# Reading the interface of a minibinder for a ChsH2 zinc ribbon protein

The target, a bacterial ChsH2 rubredoxin-like zinc ribbon domain-containing protein (possibly a single domain of it): MPESIIKGYYENLRKGKLIGNKCKCGGYTFPPTAACEHCGNSETEAIELSGEGALLFVSHSMAPPPNPRFNKIAPYAYGHVCLEEGIYVQAIINGIDIEPESLMKYYEKCPVKVRADIIEAEGLPVLAFKIV

The starting design, a 92-residue minibinder: DEILRELKKLAKKYAKEPSKLKRAFIKYYIYDKLRQYLSEYKNIPGGIKKLKNIFDKLYEMAKKEKNGLKPLITVMMGTHLGLILYPYLIKN

Folding the sequences together gives this model.
């Protein structure tokens, strides 16, 4: 079960799909897990998320990146996104200028509208977001 | 061991936090710690296997427990560890 969840996550992202879980408690879980992250119920329903949301803040990548798979795509912008479904996701923000003045400008404008933007690192998809 | 002890401390903090936004920050702090362990262990002989064993232990613990919050936190951390380990496991 855990291997199929993990493989499915990457397969769905490669197809451009954000698949999360919806629980009877009303909570959403993303990335998908074997149980609801809010109440622990293992009987959840797979649901496709819109990929639409708001960027709450943005910052410059760390050096080195916390995820070593991202070493070759650094430096990048990253931030916290609140999806329309109420899910908080920390992700790369693709397609923006990462110079300090530009990042400060985006930071001051937040929240701003974003949409999921699937990119790649070391042969596997990465969920990112772009400002729309 | 020391990794599991630290993860248990963070899991308690997550479980006690009523704010959805603050829970999200704690969740991603936990994920950053898991990525830090990956960075430390990927260059050690047998390091990826040790992390895989932790992933398996977390998941098996969650399957045996009926307490919603403990299994939830264990599965969440184990699944994320599995996600970041996957690229290194499929290279064989």
């Amino acid at each position: 079960m855990p291997e199929s969840i993990i493989k499915g996550y990457y397969e769905n992202l490669r197809k451009g799909k954000l698949i999360g879980n919806k629980c009877k408690c009303g909570g959403y879980t993303f990335p998908p897990t074997a149980a609801c992250e809010h109440c622990g119920n293992s009987e959840t329903e797979a649901i496709e998320l819109s990929g639409e949301g708001a960027l709450l803040f943005v910052s410059h990548s760390m050096a080195p990146p916390p995820n070593p798979r991202f070493n070759k795509i650094a430096p990048y912008a990253y931030g916290h996104v609140c999806l329309e479904e109420g899910i908080y996701v920390q992700a790369i923000i693709n397609g923006i200028d990462i110079e300090p003045e530009s990042l400060m400008k985006y930071y001051e404008k937040c929240p701003v509208k974003v949409r999921a933007d699937i990119i790649e690192a070391e042969g596997l998809p990465v969920l990112a977001f772009k400002i729309v | 061991d020391e990794i599991l002890r630290e993860l248990k401390k963070l899991a308690k903090k997550y479980a006690k936090e009523p704010s959805k936004l603050k829970r999200a920050f704690i969740k991603y702090y936990i994920y950053d710690k898991l990525r830090q362990y990956l960075s430390e262990y990927k260059n050690i002989p047998g390091g990826i296997k040790k992390l895989k064993n932790i992933f398996d232990k977390l998941y098996e613990m969650a399957k045996k427990e009926k307490n919603g919050l403990k299994p939830l936190i264990t599965v969440m951390m184990g699944t994320h560890l599995g996600l970041i380990l996957y690229p290194y496991l499929i290279k064989n």

The binder meets the site with three of its helices. Helix 2 lies across the target's strand residues H80, Y88, V89 and Q90, then runs on to the loop at P66 to P68. Helix 3 touches the target's N-terminal helix at P2 and I6. Helix 4 follows the target's loop from P31 to H38 and reaches I6, Y9 and Y10.

All structures and binding outcomes here are predicted, and none is measured. Each mutant is made from the best design so far and compared with it, and its substitutions carry forward only if it ranks better.

## Along helices 2 and 4

D32N, in the binder's helix 2, is predicted to be harmless, ranking level with the start. The aspartate only grazes target P66 and Q90, and the asparagine makes no lasting contact, while binder Y14 gains a hydrogen bond to target E37. The negative charge seems to contribute little in this setting, and D32 stays.

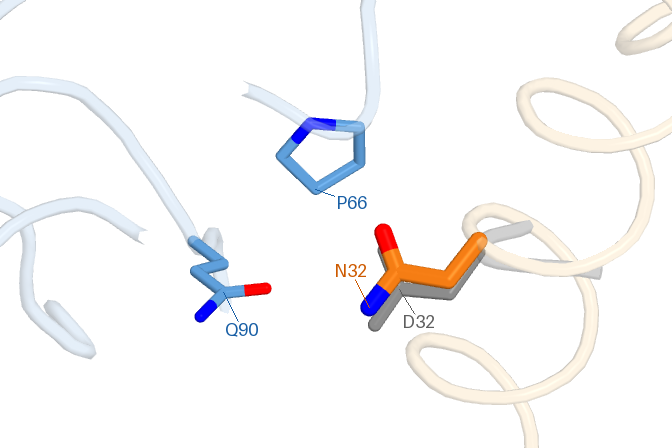
D32N beside target P66 and Q90, with the old side chain in gray, the new one in orange and the target's residues in blue. In every panel, a dashed line is a polar contact in that particular model; the description keeps to bonds found in a majority of the models.

K42I+Y86V ranks worse. In the start, K42 on helix 2 rests against target P68, and Y86 on helix 4 covers target I6 and Y10. The mutant cannot be placed reliably on the target, so its contacts are unknown. A short valine may fail to span the surface that the tyrosine ring covers, but either substitution could be responsible.

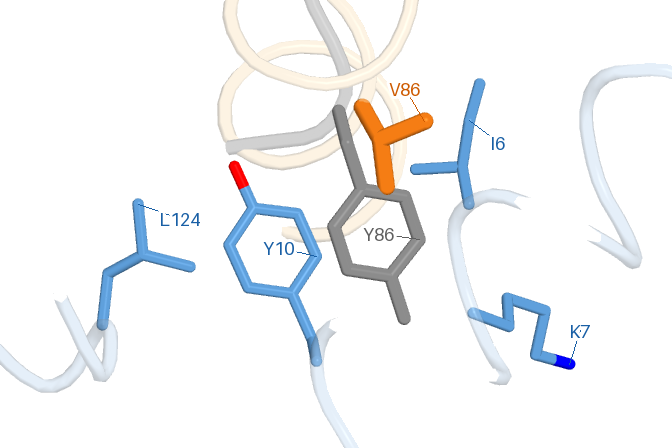
Y86V with target I6, K7, Y10 and L124.

The helix 2 pair A24F+L38N is predicted to be harmful. Binder A24 originally sits against target Y88, and L38 against target P68, but no dependable binding arrangement emerges for the mutant. Phenylalanine may crowd a space sized for a methyl group, or polar asparagine may be a poor partner for the proline ring.

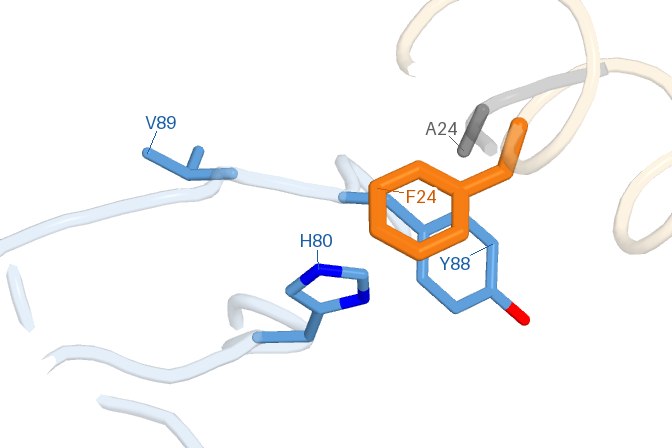
A24F with target H80, Y88 and V89.

With L83K, on helix 4, the design ranks far worse. The leucine nestles among target I6, Y9 and P31, and its backbone hydrogen bonds to target Y10. With lysine there, the binder has no convincing position on the target. The likely reason is the cost of pushing a charged group, which prefers water, into a hydrophobic pocket.

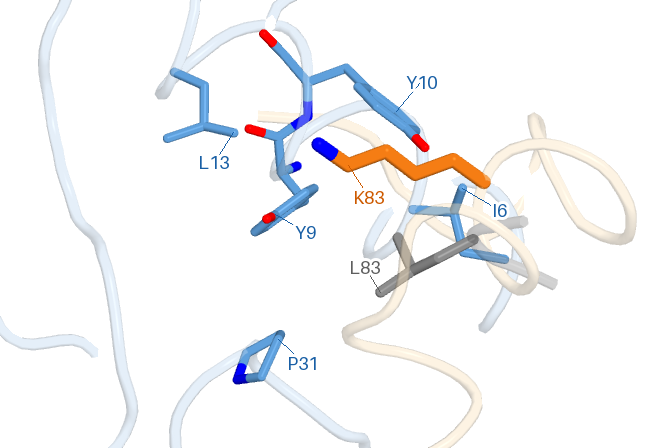
L83K, laid onto the earlier design's pose, among target I6, Y9, Y10, L13 and P31.

## The target's strands and the loop around E37

Y28F, in helix 2, is predicted to be helpful, and this mutant becomes the best design so far. Tyrosine contacts target V89 and Q90, while phenylalanine extends that coverage to H80 and Y88. Removing the hydroxyl probably lets the ring settle more fully onto the strands. Elsewhere, binder R35 gains a hydrogen bond to target Q90, and binder F25 loses touch with target F57.

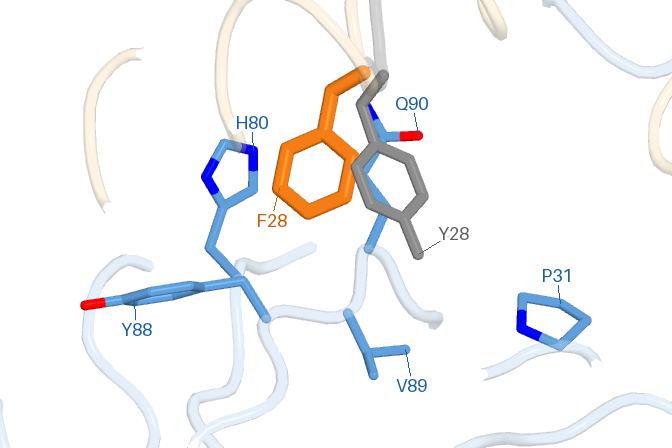
Y28F with target P31, H80, Y88, V89 and Q90.

F28Y+L72Q leaves the ranking about where it is and is not kept. The restored tyrosine gives up target H80 and Y88 again. On helix 4, L72 lies against target C36, E37, C39 and G40, of which glutamine retains E37 and G40. Since tyrosine alone ranks below phenylalanine, the tie suggests that replacing L72 offsets the loss.

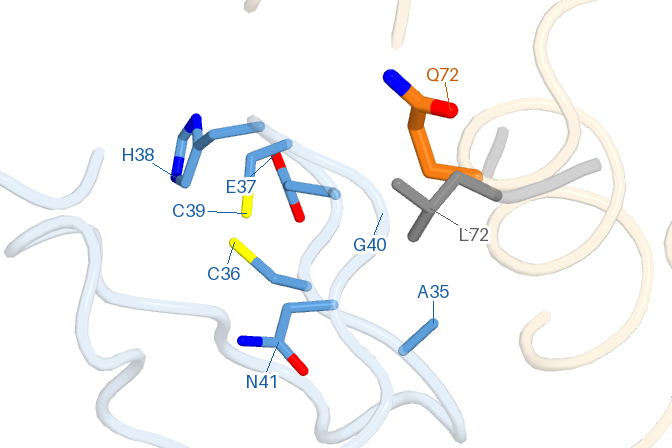
L72Q beside the target loop from A35 to N41.

The combination K20R+V75I is predicted to be harmless, though it brings no gain. Binder K20, on helix 2, hydrogen bonds to the backbone of target G86 and leans on target Y88, whereas arginine only skims G26, G27, H38 and Y88. On helix 4, isoleucine touches target A34 more lightly than valine does. These contacts can apparently loosen at little cost.

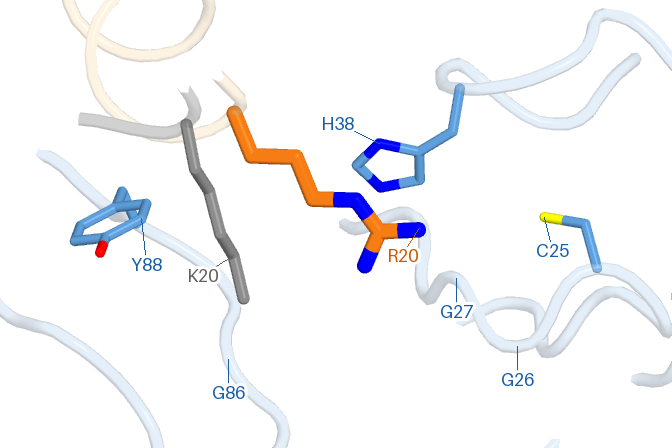
K20R with target G26, G27, H38, G86 and Y88.

K27M ranks worse. The lysine, on helix 2, forms a salt bridge with target E37, and methionine finds no stable partner. Binder R35 also loses its hydrogen bond to target Q90. Methionine has much of lysine's length and flexibility, so the missing positive charge is the probable cause.

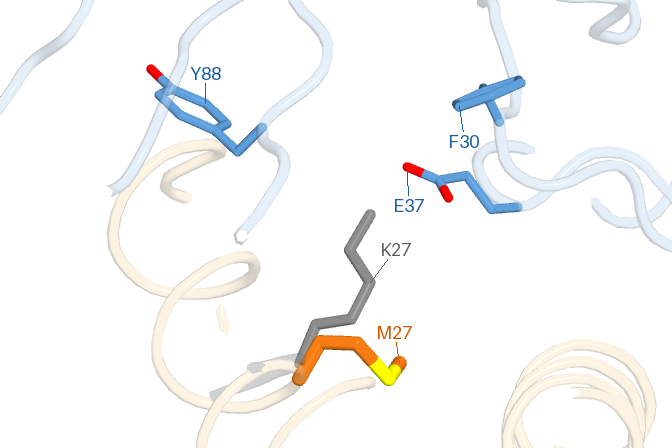
K27M with target F30, E37 and Y88.

In helix 1, Y14L is predicted to be harmless. The tyrosine's hydrogen bond to target E37 disappears, leucine makes no consistent contact, and helix 4 loses some contact with the same target loop. Y14 stays, but its neutral hydrogen bond appears to matter less than the salt bridge from binder K27.

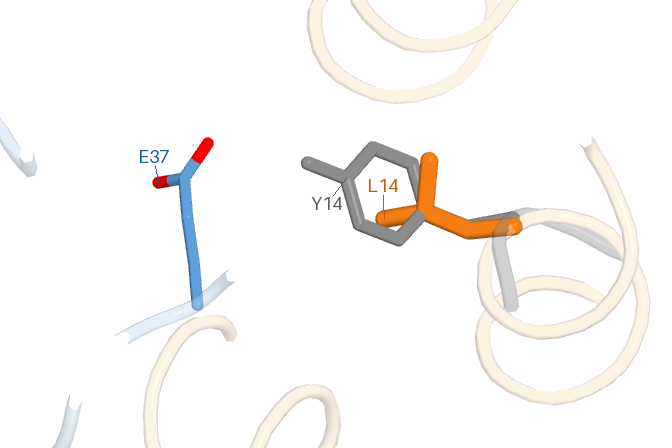
Y14L next to target E37.

The triple substitution F28N+Y59E+T74L is predicted to be harmful. Asparagine holds none of the ring's strand contacts, and the binder shifts: its L21 and A24 leave target Y88, and its F25 leaves target H80. On helix 3, E59 still touches target M1 and P2 as the tyrosine does, while position 74 on helix 4 has no regular contact before or after. That points to F28N, although the mutant does not isolate it.

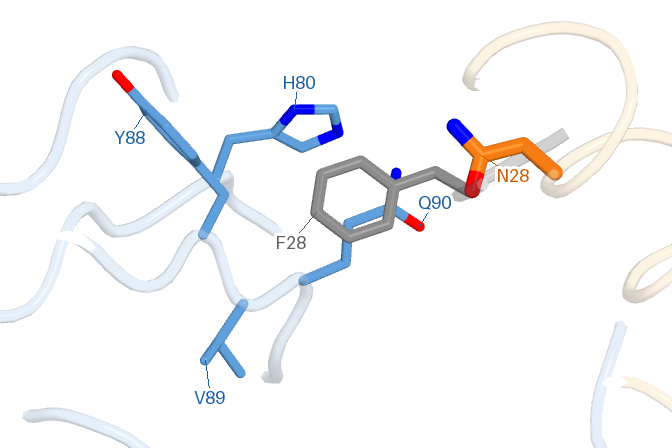
F28N with target H80, Y88, V89 and Q90.

## The target's loops at N67 and A35

R35E ranks far better and is carried forward. Both side chains lie on target P66 and N67, but arginine's hydrogen bond to target Q90 gives way to one between glutamate and the N67 backbone. Binder F25 also regains target F57, and binder L83 now presses against target Y10, while some contacts from binder F55 and L72 fall away.

A carboxylate can accept a hydrogen bond from a backbone NH, which arginine's side chain cannot do, and this may seat helix 2 better against the loop. The contacts alone do not fully explain so large a gain.

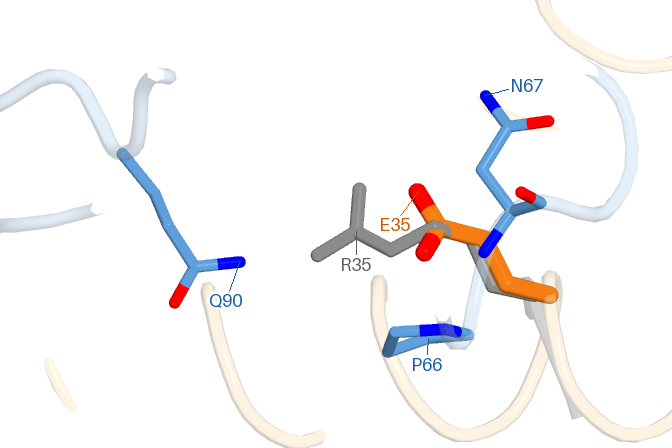
R35E with target P66, N67 and Q90.

M76A, on helix 4, ranks about the same as the best design so far. Methionine lies against target E37, and alanine makes no persistent contact in its place. M76 is retained, though its contribution looks small.

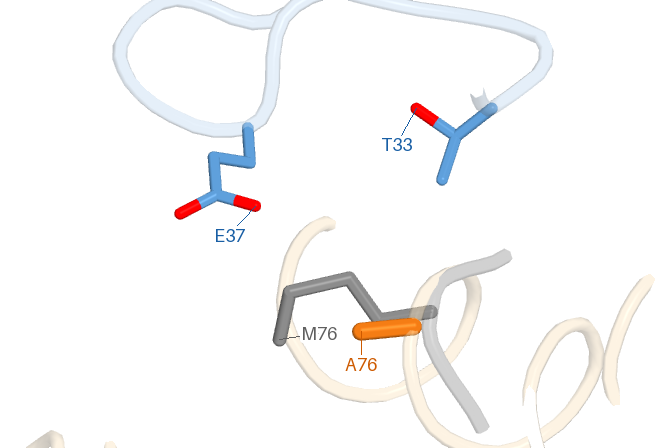
M76A with target T33 and E37.

P71K+L72A is predicted to be helpful, and both substitutions are kept. The proline has no regular target partner, while lysine brushes target A35, G40 and S42. Alanine keeps leucine's contact with target E37 but gives up A35 and C36. Further away, binder K27 gains a hydrogen bond to the backbone of target Y88, and binder D32 loses one to target Q90. A smaller residue at 72 may let helix 4 fit the loop more comfortably, in keeping with the L72Q mutant, but replacing the proline could matter as much.

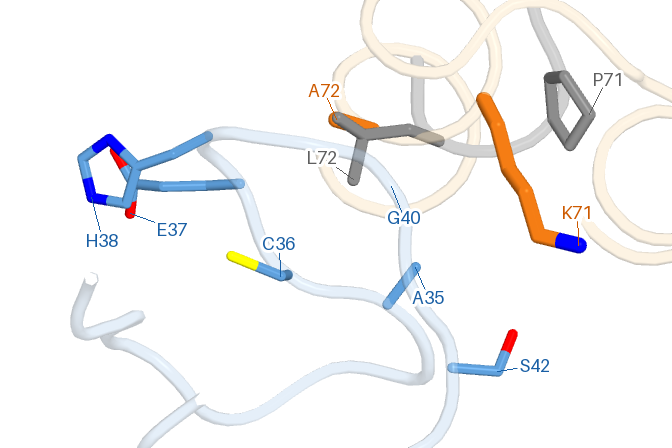
P71K+L72A with target A35, C36, E37, H38, G40 and S42.

V75N makes no appreciable difference to the ranking, so valine remains. At this stage the valine touches target A35, and asparagine touches neighboring A34 instead. This part of helix 4 appears to tolerate a small polar side chain.

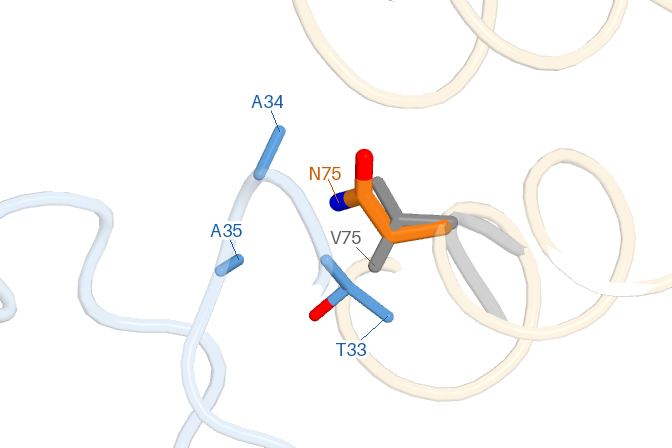
V75N with target T33, A34 and A35.

## The middle of helix 2 and its surroundings

K27Y is predicted to be harmful. Lysine makes both the salt bridge to target E37 and the hydrogen bond to the backbone of target Y88, and tyrosine replaces neither. Binder E35 also loses its bond to the backbone of target N67. Together with K27M, this suggests that neither a hydrophobic chain nor an aromatic ring can stand in for the charged amine.

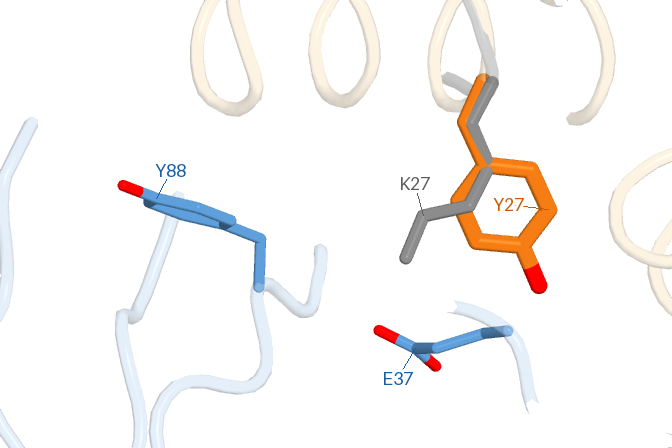
K27Y with target E37 and Y88.

With F28Q+Y59L, the design ranks far worse. Glutamine touches target Q90 and hydrogen bonds to it, but abandons H80, Y88 and V89. On helix 3, position 59 moves from target P2 to M1, and binder K52 loses a salt bridge to target E3. Either substitution may contribute, but the resemblance to the F28N mutant suggests that a polar amide cannot replace a ring on these strands, even when it finds a hydrogen bond.

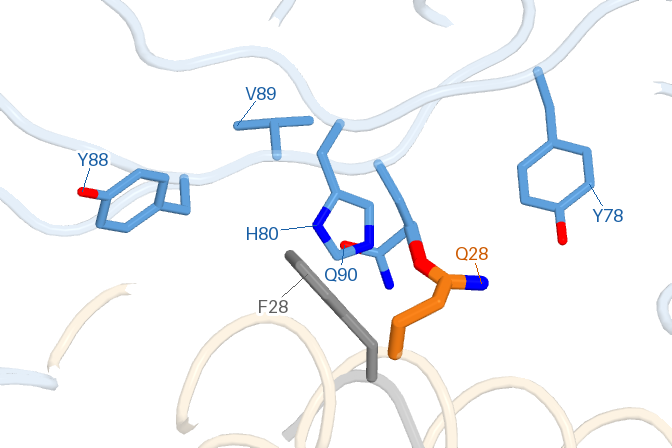
F28Q with target Y78, H80, Y88, V89 and Q90.

F25Y+K42L+V75F ranks better, and all three substitutions are kept. Y25 preserves the ring's contact with target H80 and adds a hydrogen bond to it. L42 rests on target P68 as lysine does, offering the proline a fully nonpolar partner. F75 spans target A34 and A35, where valine reaches only A35.

Helix 2 also adjusts. Binder D32 regains its bond to target Q90, binder S39 meets target P66, binder L38 moves from target P68 to N67, and binder E35 lets go of N67. Each substitution is chemically plausible, and none can be credited separately.

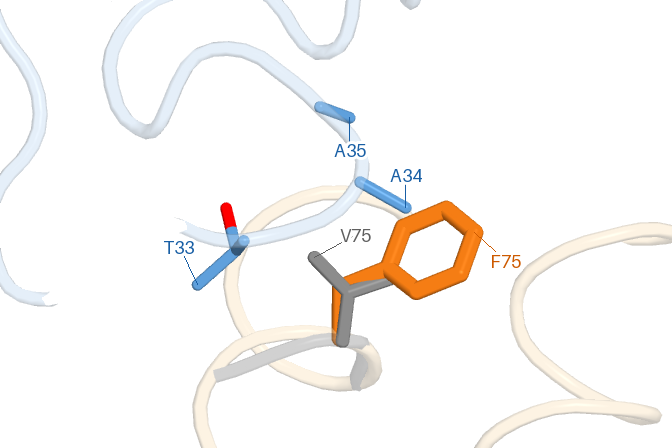
V75F with target T33, A34 and A35.

## What this target wants from a binder

The best design overall carries F25Y+Y28F+R35E+K42L+P71K+L72A+V75F. It ranks far better than the start, and its interface is predicted with confidence.

Its sequence: DEILRELKKLAKKYAKEPSKLKRAYIKFYIYDKLEQYLSEYLNIPGGIKKLKNIFDKLYEMAKKEKNGLKKAITFMMGTHLGLILYPYLIKN

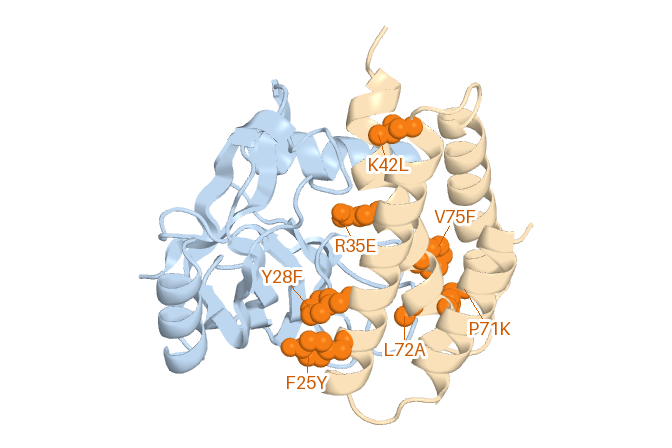
The whole final complex, with the target in pale blue, the binder in pale orange and the side chains that differ from the start as orange spheres.

The predictions favor three anchors on the binder: phenylalanine at 28 on the target's strands, leucine at 83 in the pocket formed by target I6, Y9, Y10 and P31, and lysine at 27 paired with target E37. They also strongly favor glutamate over arginine at binder position 35, beside target P66. Its hydrogen bond to target N67 is absent from the final design, so that bond is unlikely to be the whole reason.

With less certainty, because the substitutions come in groups, the predictions favor small residues at binder positions 24 and 72, tyrosines at 25 and 86, leucines at 38 and 42, lysine at 71 and phenylalanine at 75. Binder positions 14, 20, 32, 75 and 76 look tolerant of the replacements tried.

The changes to avoid, on these predictions, are putting a charge like lysine's into the hydrophobic pocket at binder position 83, removing the positive charge at 27, and trading the aromatic ring at 28 for a polar amide.